# A minibinder against an Actinomycetes S26 family signal peptidase

## The starting design and how it sat

The starting design was a 77-residue minibinder that laid three strands and its first helix against an S26 family signal peptidase from Actinomycetes. The target sequence used may be a single domain of that protein. Every structure and binding outcome described here was predicted by computation, and none was measured.

Target sequence: MAAVLLAGAGAAALALAARRGLAVVEVVGESMVPTMLPGDRLLAVRLPRLARRGRCVILREEVPTPEREMMVVKRLMAMGGDPVPPGVRRFPGDGGGNRVPPGKVVVFGDGTHSTDSRQYGFVAESKIAAVVVTKLSGAR

Starting design: MDEDEEVLLEDFENSGAVEVKRSGDTVYFAIKSKDDDGEELSLLVKLVETKDKTYFMYLVSDDPEEIEKIKKELEAQ

Modelled complex:
Amino acid sequence: MAAVLLAGAGAAALALAARRGLAVVEVVGESMVPTMLPGDRLLAVRLPRLARRGRCVILREEVPTPEREMMVVKRLMAMGGDPVPPGVRRFPGDGGGNRVPPGKVVVFGDGTHSTDSRQYGFVAESKIAAVVVTKLSGAR
Amino acid sequence: MDEDEEVLLEDFENSGAVEVKRSGDTVYFAIKSKDDDGEELSLLVKLVETKDKTYFMYLVSDDPEEIEKIKKELEAQ
Repeated sequence: MAAVLLAGAGAAALALAARRGLAVVEVVGESMVPTMLPGDRLLAVRLPRLARRGRCVILREEVPTPEREMMVVKRLMAMGGDPVPPGVRRFPGDGGGNRVPPGKVVVFGDGTHSTDSRQYGFVAESKIAAVVVTKLSGAR
Repeated sequence: MDEDEEVLLEDFENSGAVEVKRSGDTVYFAIKSKDDDGEELSLLVKLVETKDKTYFMYLVSDDPEEIEKIKKELEAQ
């Protein structure tokens, strides 16, 4: 079993199954509430080229060990060339003006307790590990 | 330890996935989702039974034109 633990303020997902570019992940935490609830199981595809504005993506975090990856689920709000959404944290030297720089994206959680681009600004597009396709079954 | 890469068939049956073909230990599902702009994300997925109603899942295609071609071939069998 490939286990993926997502940690941080907001959401985490634990990958329960993956083979040949697919993953099933379990949502942990509340950063995507009410769109996704803790315990929900998601089908994701490991094809970052399928990411686009409005889709939920799974982002790669720093890996504490080679056997476990830490990943977060967020909504992709903007990609390179898109207008920067309101509320995105900006740092000196970011570039891009009113548009997201090439190779960068903006991500938000849907919930009220999400740590995302509103706190850490632009995210490298290379951090996108997978695109959420659909919710399978979840805790009811 | 868990068997890696196994899912339950009911995970797909309880989702919006549409069964395309079932033959022996294999089931194909077509999965479509739309974003807020109405753009579709389409997959064709193959599940192969391992034991006790658990399945390995495989991505067959993410290309809508290829998916339709494969669906027609499967339906002709």

The binder covered a hydrophobic surface bordered by arginines. Its L41, L43, V45, M57 and L59 lay over target residues including L22, L43, L50 and V133, while its helix rested on target L136. Around the edge, binder E5, D11, D35, D37 and D62 formed salt bridges with target R19, R41, R49, R52, R53 and R55.

In each round a script made one mutation in the parent sequence, meaning the best design up to that point, and the variant was compared with that parent.

## The strands and the amino-terminal loop

Round 1 tested E39D in the binder's third strand, where the glutamate lay against target R52. Computed binding stayed about the same. The shorter aspartate only grazed target R55, which suggested that an acidic side chain here did not need the full reach of glutamate.

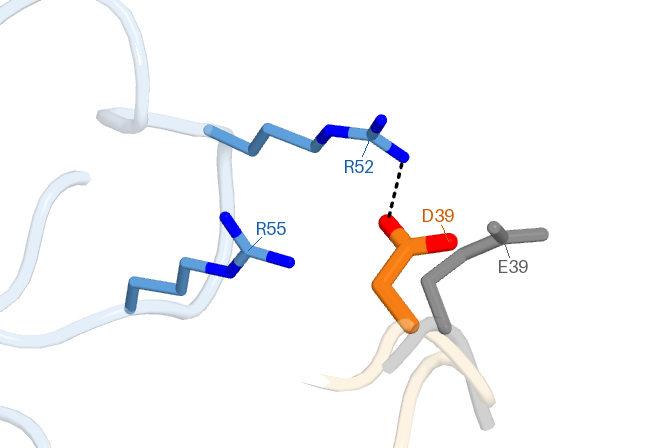
E39D beside target R52 and R55, with the old side chain in gray, the new one in orange and target residues in blue. Each close-up shows one of several predicted models, with close polar atoms joined by dashes; only those that persist from model to model count as bonds in the text.

In round 2, F56Y added a hydroxyl to a fourth-strand ring that rested on target R19. The variant scored level with the parent sequence. The tyrosine made no lasting contact with the target, so the original ring contact probably contributed little.

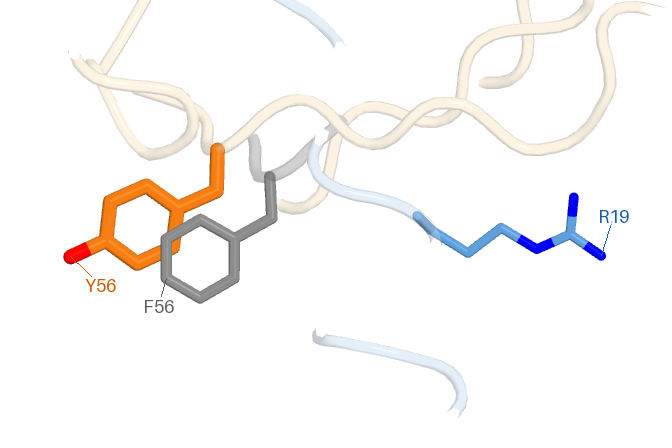
F56Y shown with target R19.

Round 3 introduced L41R in the third strand, replacing a leucine packed against target L50 and V133. This variant was predicted to bind far more weakly, and it could not be placed reliably on the target. A likely reason was that arginine brought a charge into a hydrophobic site, close to the positive charges of target R52 and R55.

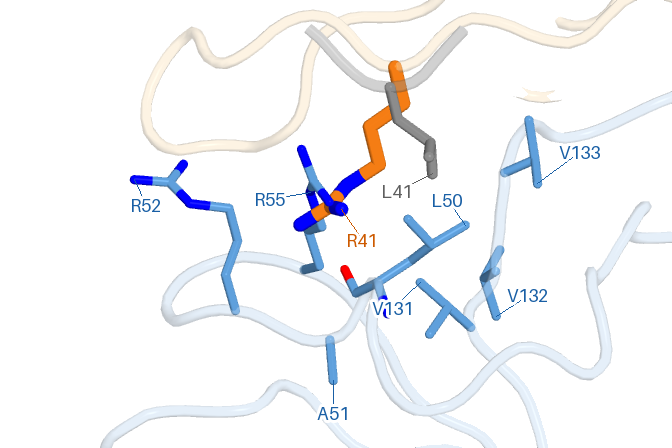
L41R laid onto the parent's pose, with target L50, R52, R55 and V133.

Round 4 moved to the second strand with S33M. The serine had formed a hydrogen bond to the backbone of target V133. Computed binding went down. The binder adopted a different pose, in which the methionine lay against target L50, R55 and V133. The new hydrophobic contacts apparently did not make up for losing a small polar residue that fitted close to the target backbone.

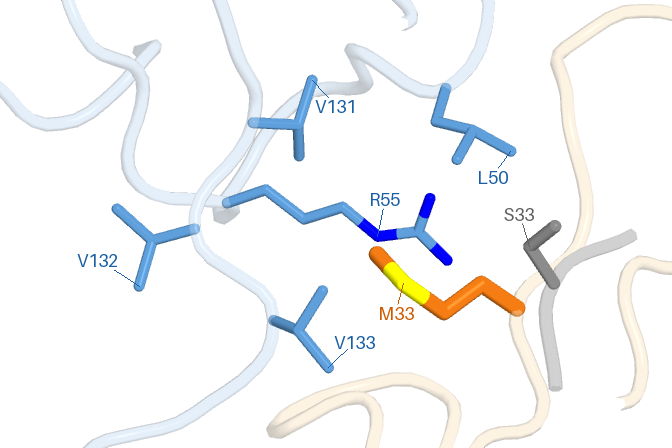
S33M near target L50, R55 and V133, with the parent laid onto the variant's pose.

L41A, in round 5, reduced the leucine that touched target L50 and V133 to a methyl side chain. It scored far below the parent sequence, and no dependable arrangement of the complex emerged. Since alanine added neither charge nor bulk, the loss of hydrophobic packing was probably enough to do the damage.

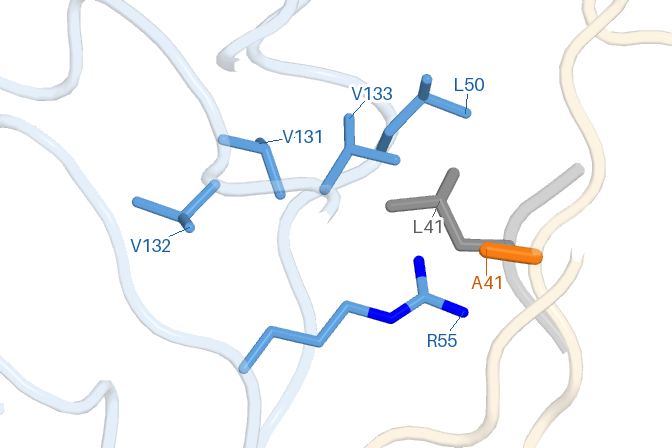
L41A overlaid on the parent's pose beside target L50, R55, V131 and V133.

Round 6 made M57R in the fourth strand, where methionine spanned target L22, A23, V24 and L43. The variant was predicted to bind more weakly. Of those partners, the arginine kept only L22. Elsewhere, binder E6 gained a backbone hydrogen bond to target R41 and binder V7 reached target V24, while binder D11 and I31 lost their packing against target L136 and T134, respectively. The nonpolar patch seemed poorly suited to a charged side chain.

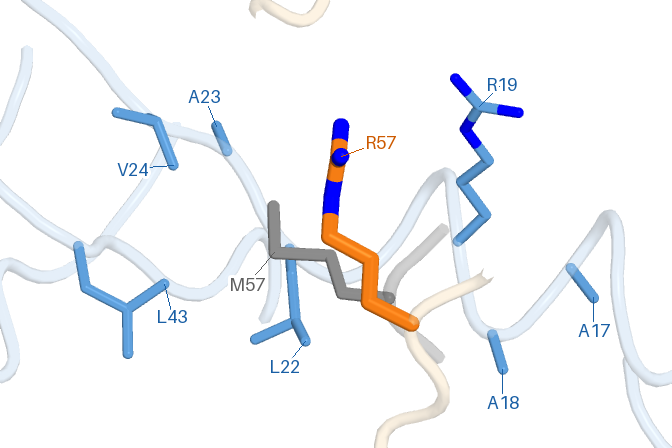
M57R among target L22, A23, V24 and L43.

In round 7, L41H put an imidazole ring in place of the leucine against target L50 and V133. Computed binding fell sharply, leaving the binder's position uncertain. Histidine was probably too polar and too rigid to fill the site as an aliphatic chain did.

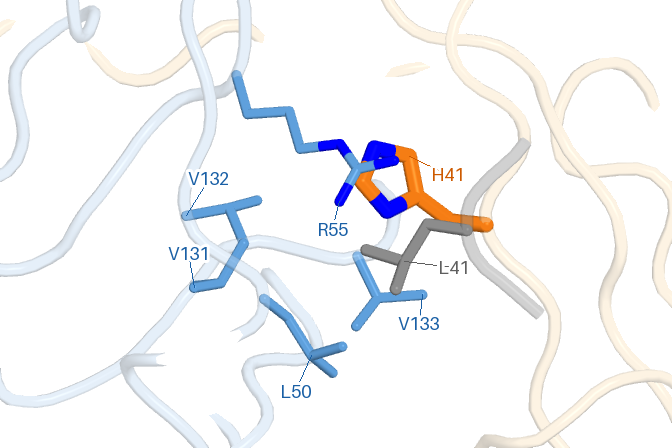
L41H placed on the parent's pose, next to target L50, R55, V131 and V133.

Round 8 tested D4N in the binder's amino-terminal loop, where the aspartate had no consistent partner on the target. Predicted binding was essentially unchanged. The asparagine found no regular partner either, so the charge at this position appeared to matter little.

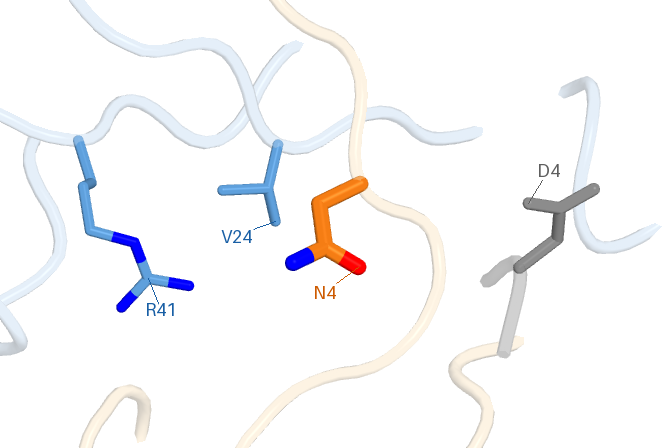
D4N near target V24 and R41, with the parent superimposed on the variant's pose.

Round 9 tried L41M, exchanging the branched leucine on target L50 and V133 for an unbranched side chain. The variant was predicted to bind more tightly and became the parent sequence. The pose shifted, and the methionine kept both contacts while also reaching target R55 and V131. Taken with the arginine, alanine and histidine results, this suggested that the site needed a sizeable hydrophobic residue and that a longer, flexible one fitted it more fully.

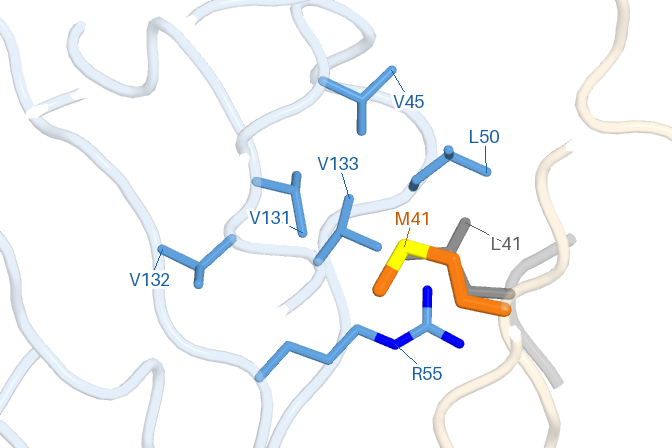
L41M surrounded by target L50, R55, V131 and V133.

## The strand edges and the charged rim

Round 10 applied S33G to the L41M parent, in which the serine only brushed target V133. The variant scored far below that parent and gave no trustworthy pose. So faint a contact did not explain so large a loss. One possibility was that glycine, with its freer backbone, destabilized the binder's second strand.

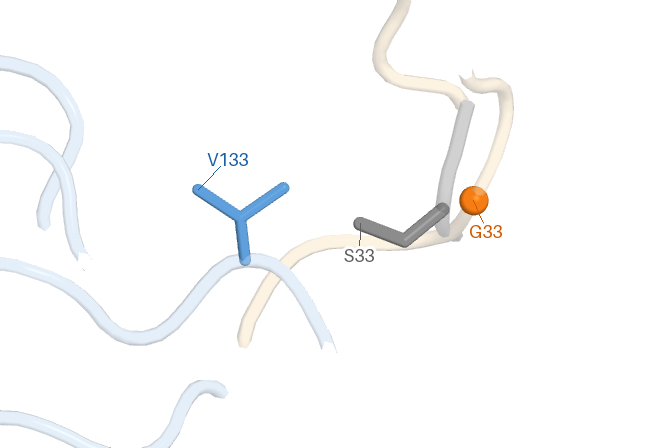
S33G laid onto the parent's pose beside target V133.

In round 11, E39K reversed the charge of the third-strand glutamate lying against target R52. Computed binding dropped steeply, and the complex had no well-defined arrangement. The lysine would have faced target R52, R53 and R55, making repulsion a likely cause. That reading also fitted round 1, where aspartate preserved the negative charge and was tolerated.

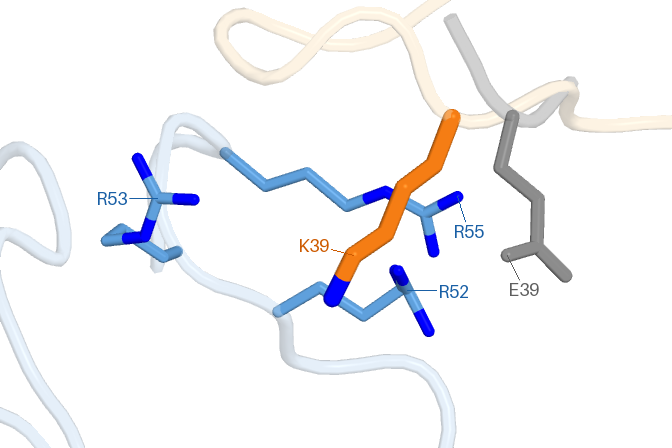
E39K overlaid on the parent's pose, with target R52, R53 and R55.

Round 12 shortened a residue in the amino-terminal loop with E3D. In the parent sequence, this glutamate formed a salt bridge with target R20. The two designs scored about the same, and the parent was retained. The aspartate sat near the like charge of target E69, while binder Y58 gained a contact with target A18. Either these changes offset one another or the salt bridge had been worth little.

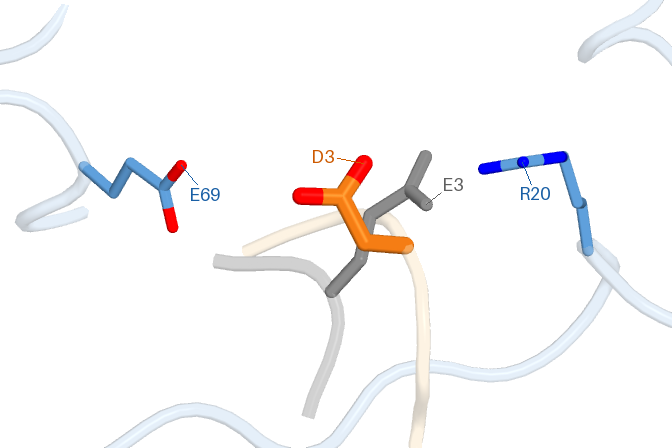
E3D shown with target R20 and E69.

Y58P, in round 13, replaced a fourth-strand tyrosine that leaned on target R19. The variant was predicted to bind much more weakly, with no reliable placement on the target. Proline removed the aromatic contact, but it also lacks a backbone amide hydrogen and fits poorly within strands. It may therefore have distorted the segment carrying binder M57 and L59.

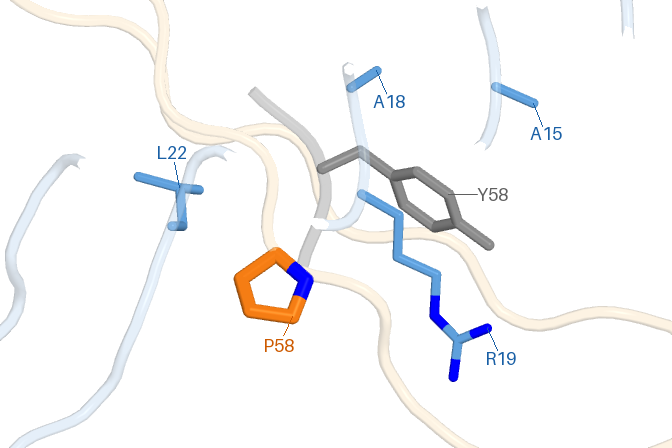
Y58P placed on the parent's pose near target A18, R19 and L22.

Round 14 made D62L in the loop after the fourth strand, where aspartate touched target L47 and formed a salt bridge with target R49. Computed binding hardly moved, and the mutation was not carried forward. In a shifted pose, the leucine lay against target L50. Binder V7 picked up target V24 and binder E39 gained a backbone hydrogen bond to target R55, but binder D35 lost its salt bridge with target R52. The result looked like a roughly even exchange of interactions.

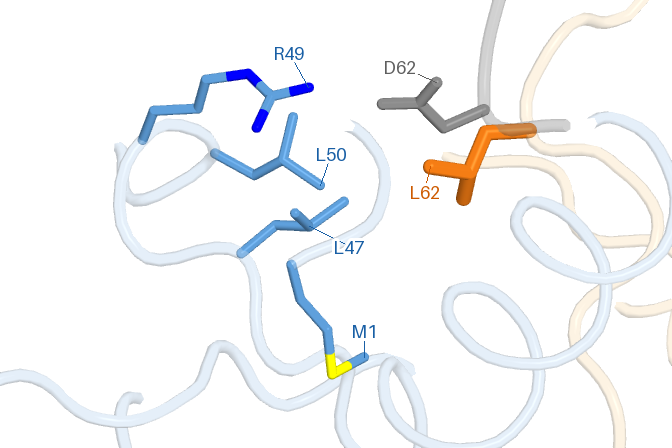
D62L alongside target L47, R49 and L50.

## The first helix and the second strand

Round 15 tested S15I in the binder's first helix, where the serine rested against target L136. Computed binding went up by a large margin, and L41M+S15I became the parent sequence. The isoleucine contacted both T134 and L136 of the target, probably covering nonpolar surface that serine was too small and polar to bury.

Other contacts changed too, and may have shared in the effect. Binder E3 gained packing against target A23, and binder E5 formed a salt bridge with target R46. Binder F12 lost touch with target L43, binder M57 with target V24, and binder D37 gave up its salt bridge with target R53.

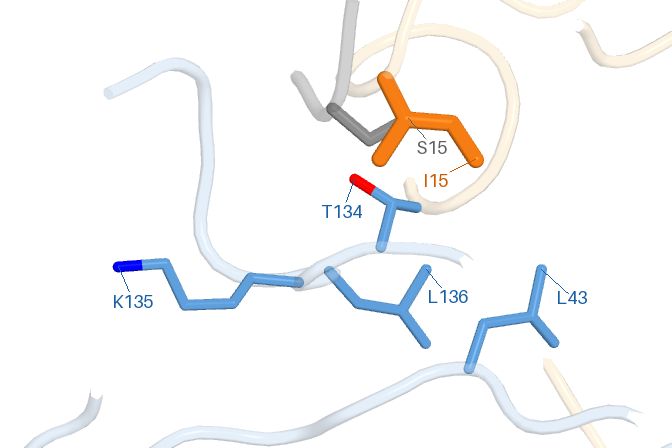
S15I with target L43, T134, K135 and L136.

In round 16, S33L replaced a serine that, in this parent, both touched target V133 and hydrogen-bonded to its backbone. The variant scored far below the parent sequence, and its pose could not be established. The leucine side chain could not form that hydrogen bond and may have crowded the target strand. With methionine and glycine also unfavorable in earlier parents, serine seemed to offer a useful combination of small size, a hydroxyl and a backbone less mobile than glycine's.

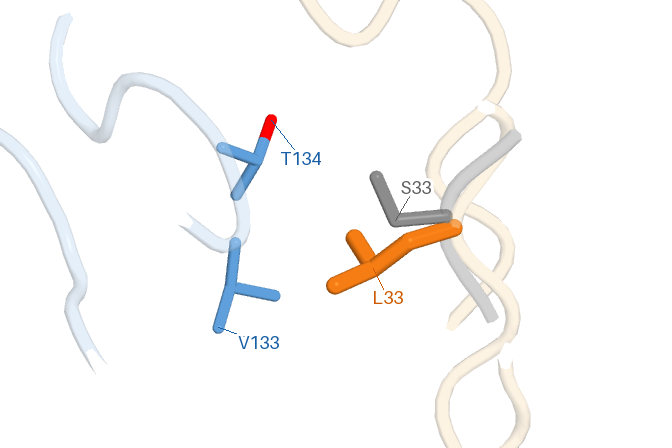
S33L laid onto the parent's pose next to target V133 and T134.

## The amino terminus

Round 17 changed the binder's first residue with M1L. The methionine lay against target V25, E26 and M71. Predicted binding held about steady, so the parent sequence stayed in place. Leucine kept target V25 and M71 and exchanged target E26 for target I58, while binder D37 lost its salt bridge with target R52. Either hydrophobic side chain appeared adequate here.

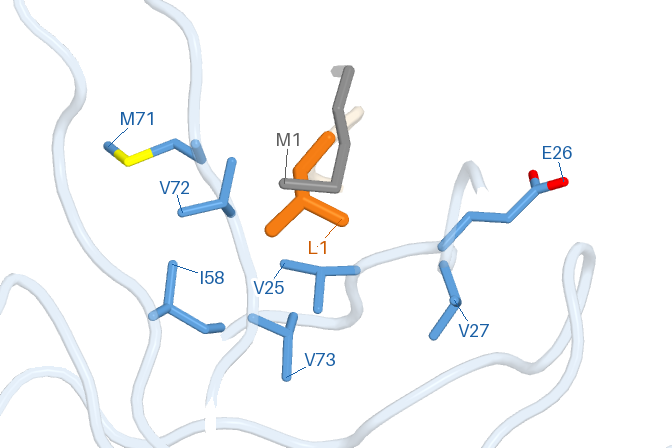
M1L among target V25, E26, I58 and M71.

Round 18 tried D4N on the L41M+S15I parent, where binder D4 now shared a backbone-to-backbone hydrogen bond with target V24. The variant scored on a par with the parent and was not adopted. Asparagine preserved the hydrogen bond, and binder E5 gained packing against target R20. Because the bond used main-chain atoms, it was probably indifferent to this small change of side chain.

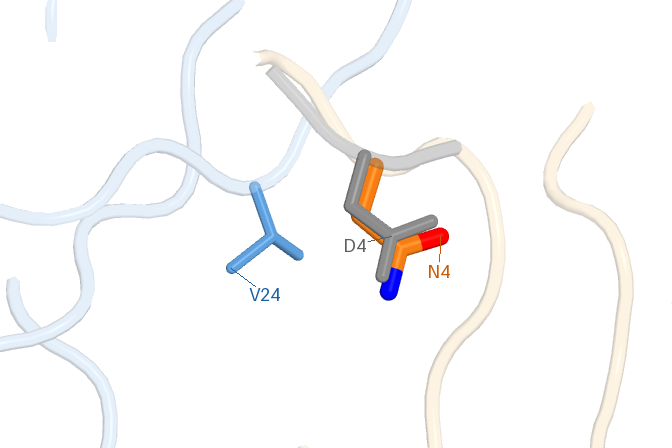
D4N shown with target V24.

## The whole interface

The best design overall was L41M+S15I, which was predicted to bind far more tightly than the starting design and had a confidently modelled interface.

Final design: MDEDEEVLLEDFENIGAVEVKRSGDTVYFAIKSKDDDGEEMSLLVKLVETKDKTYFMYLVSDDPEEIEKIKKELEAQ

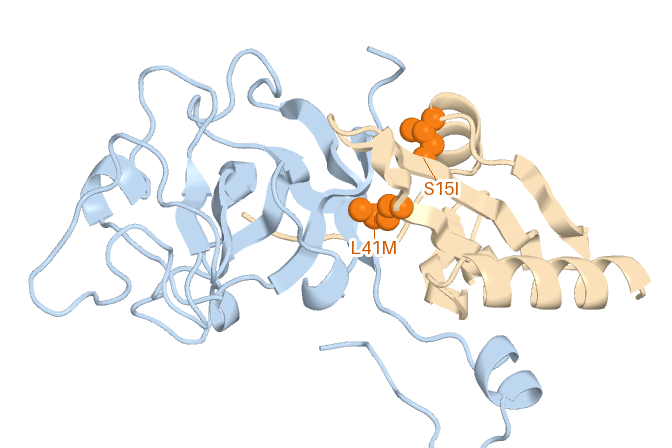
The whole final complex, with the target in pale blue, the binder in pale orange and the side chains of L41M+S15I as orange spheres.

The predictions favored a binder that covered the target's hydrophobic surface with sizeable nonpolar side chains. At binder position 41, facing target L50 and V133, methionine did best, leucine came next, and small, polar or charged replacements did far worse. Position 15 favored isoleucine over serine against target T134 and L136. Position 57 favored methionine over arginine against target L22, A23 and L43. Binder L43, V45 and L59 completed this face in the model, although they were never varied.

Around that core, the predictions favored serine at position 33, beside the backbone of target V133, and an acidic residue at position 39, near target R52 and R55. Binder D11, D35 and D37 also paired with target arginines, but their importance was untested. Positions 1, 3, 4 and 56 accepted conservative mutations, and position 62 accepted leucine, all without a predicted gain. The changes to avoid were positive charge on the hydrophobic face or beside the arginine cluster, loss of hydrophobic bulk at position 41, either glycine or a bulky side chain at position 33, and proline in the strand at position 58.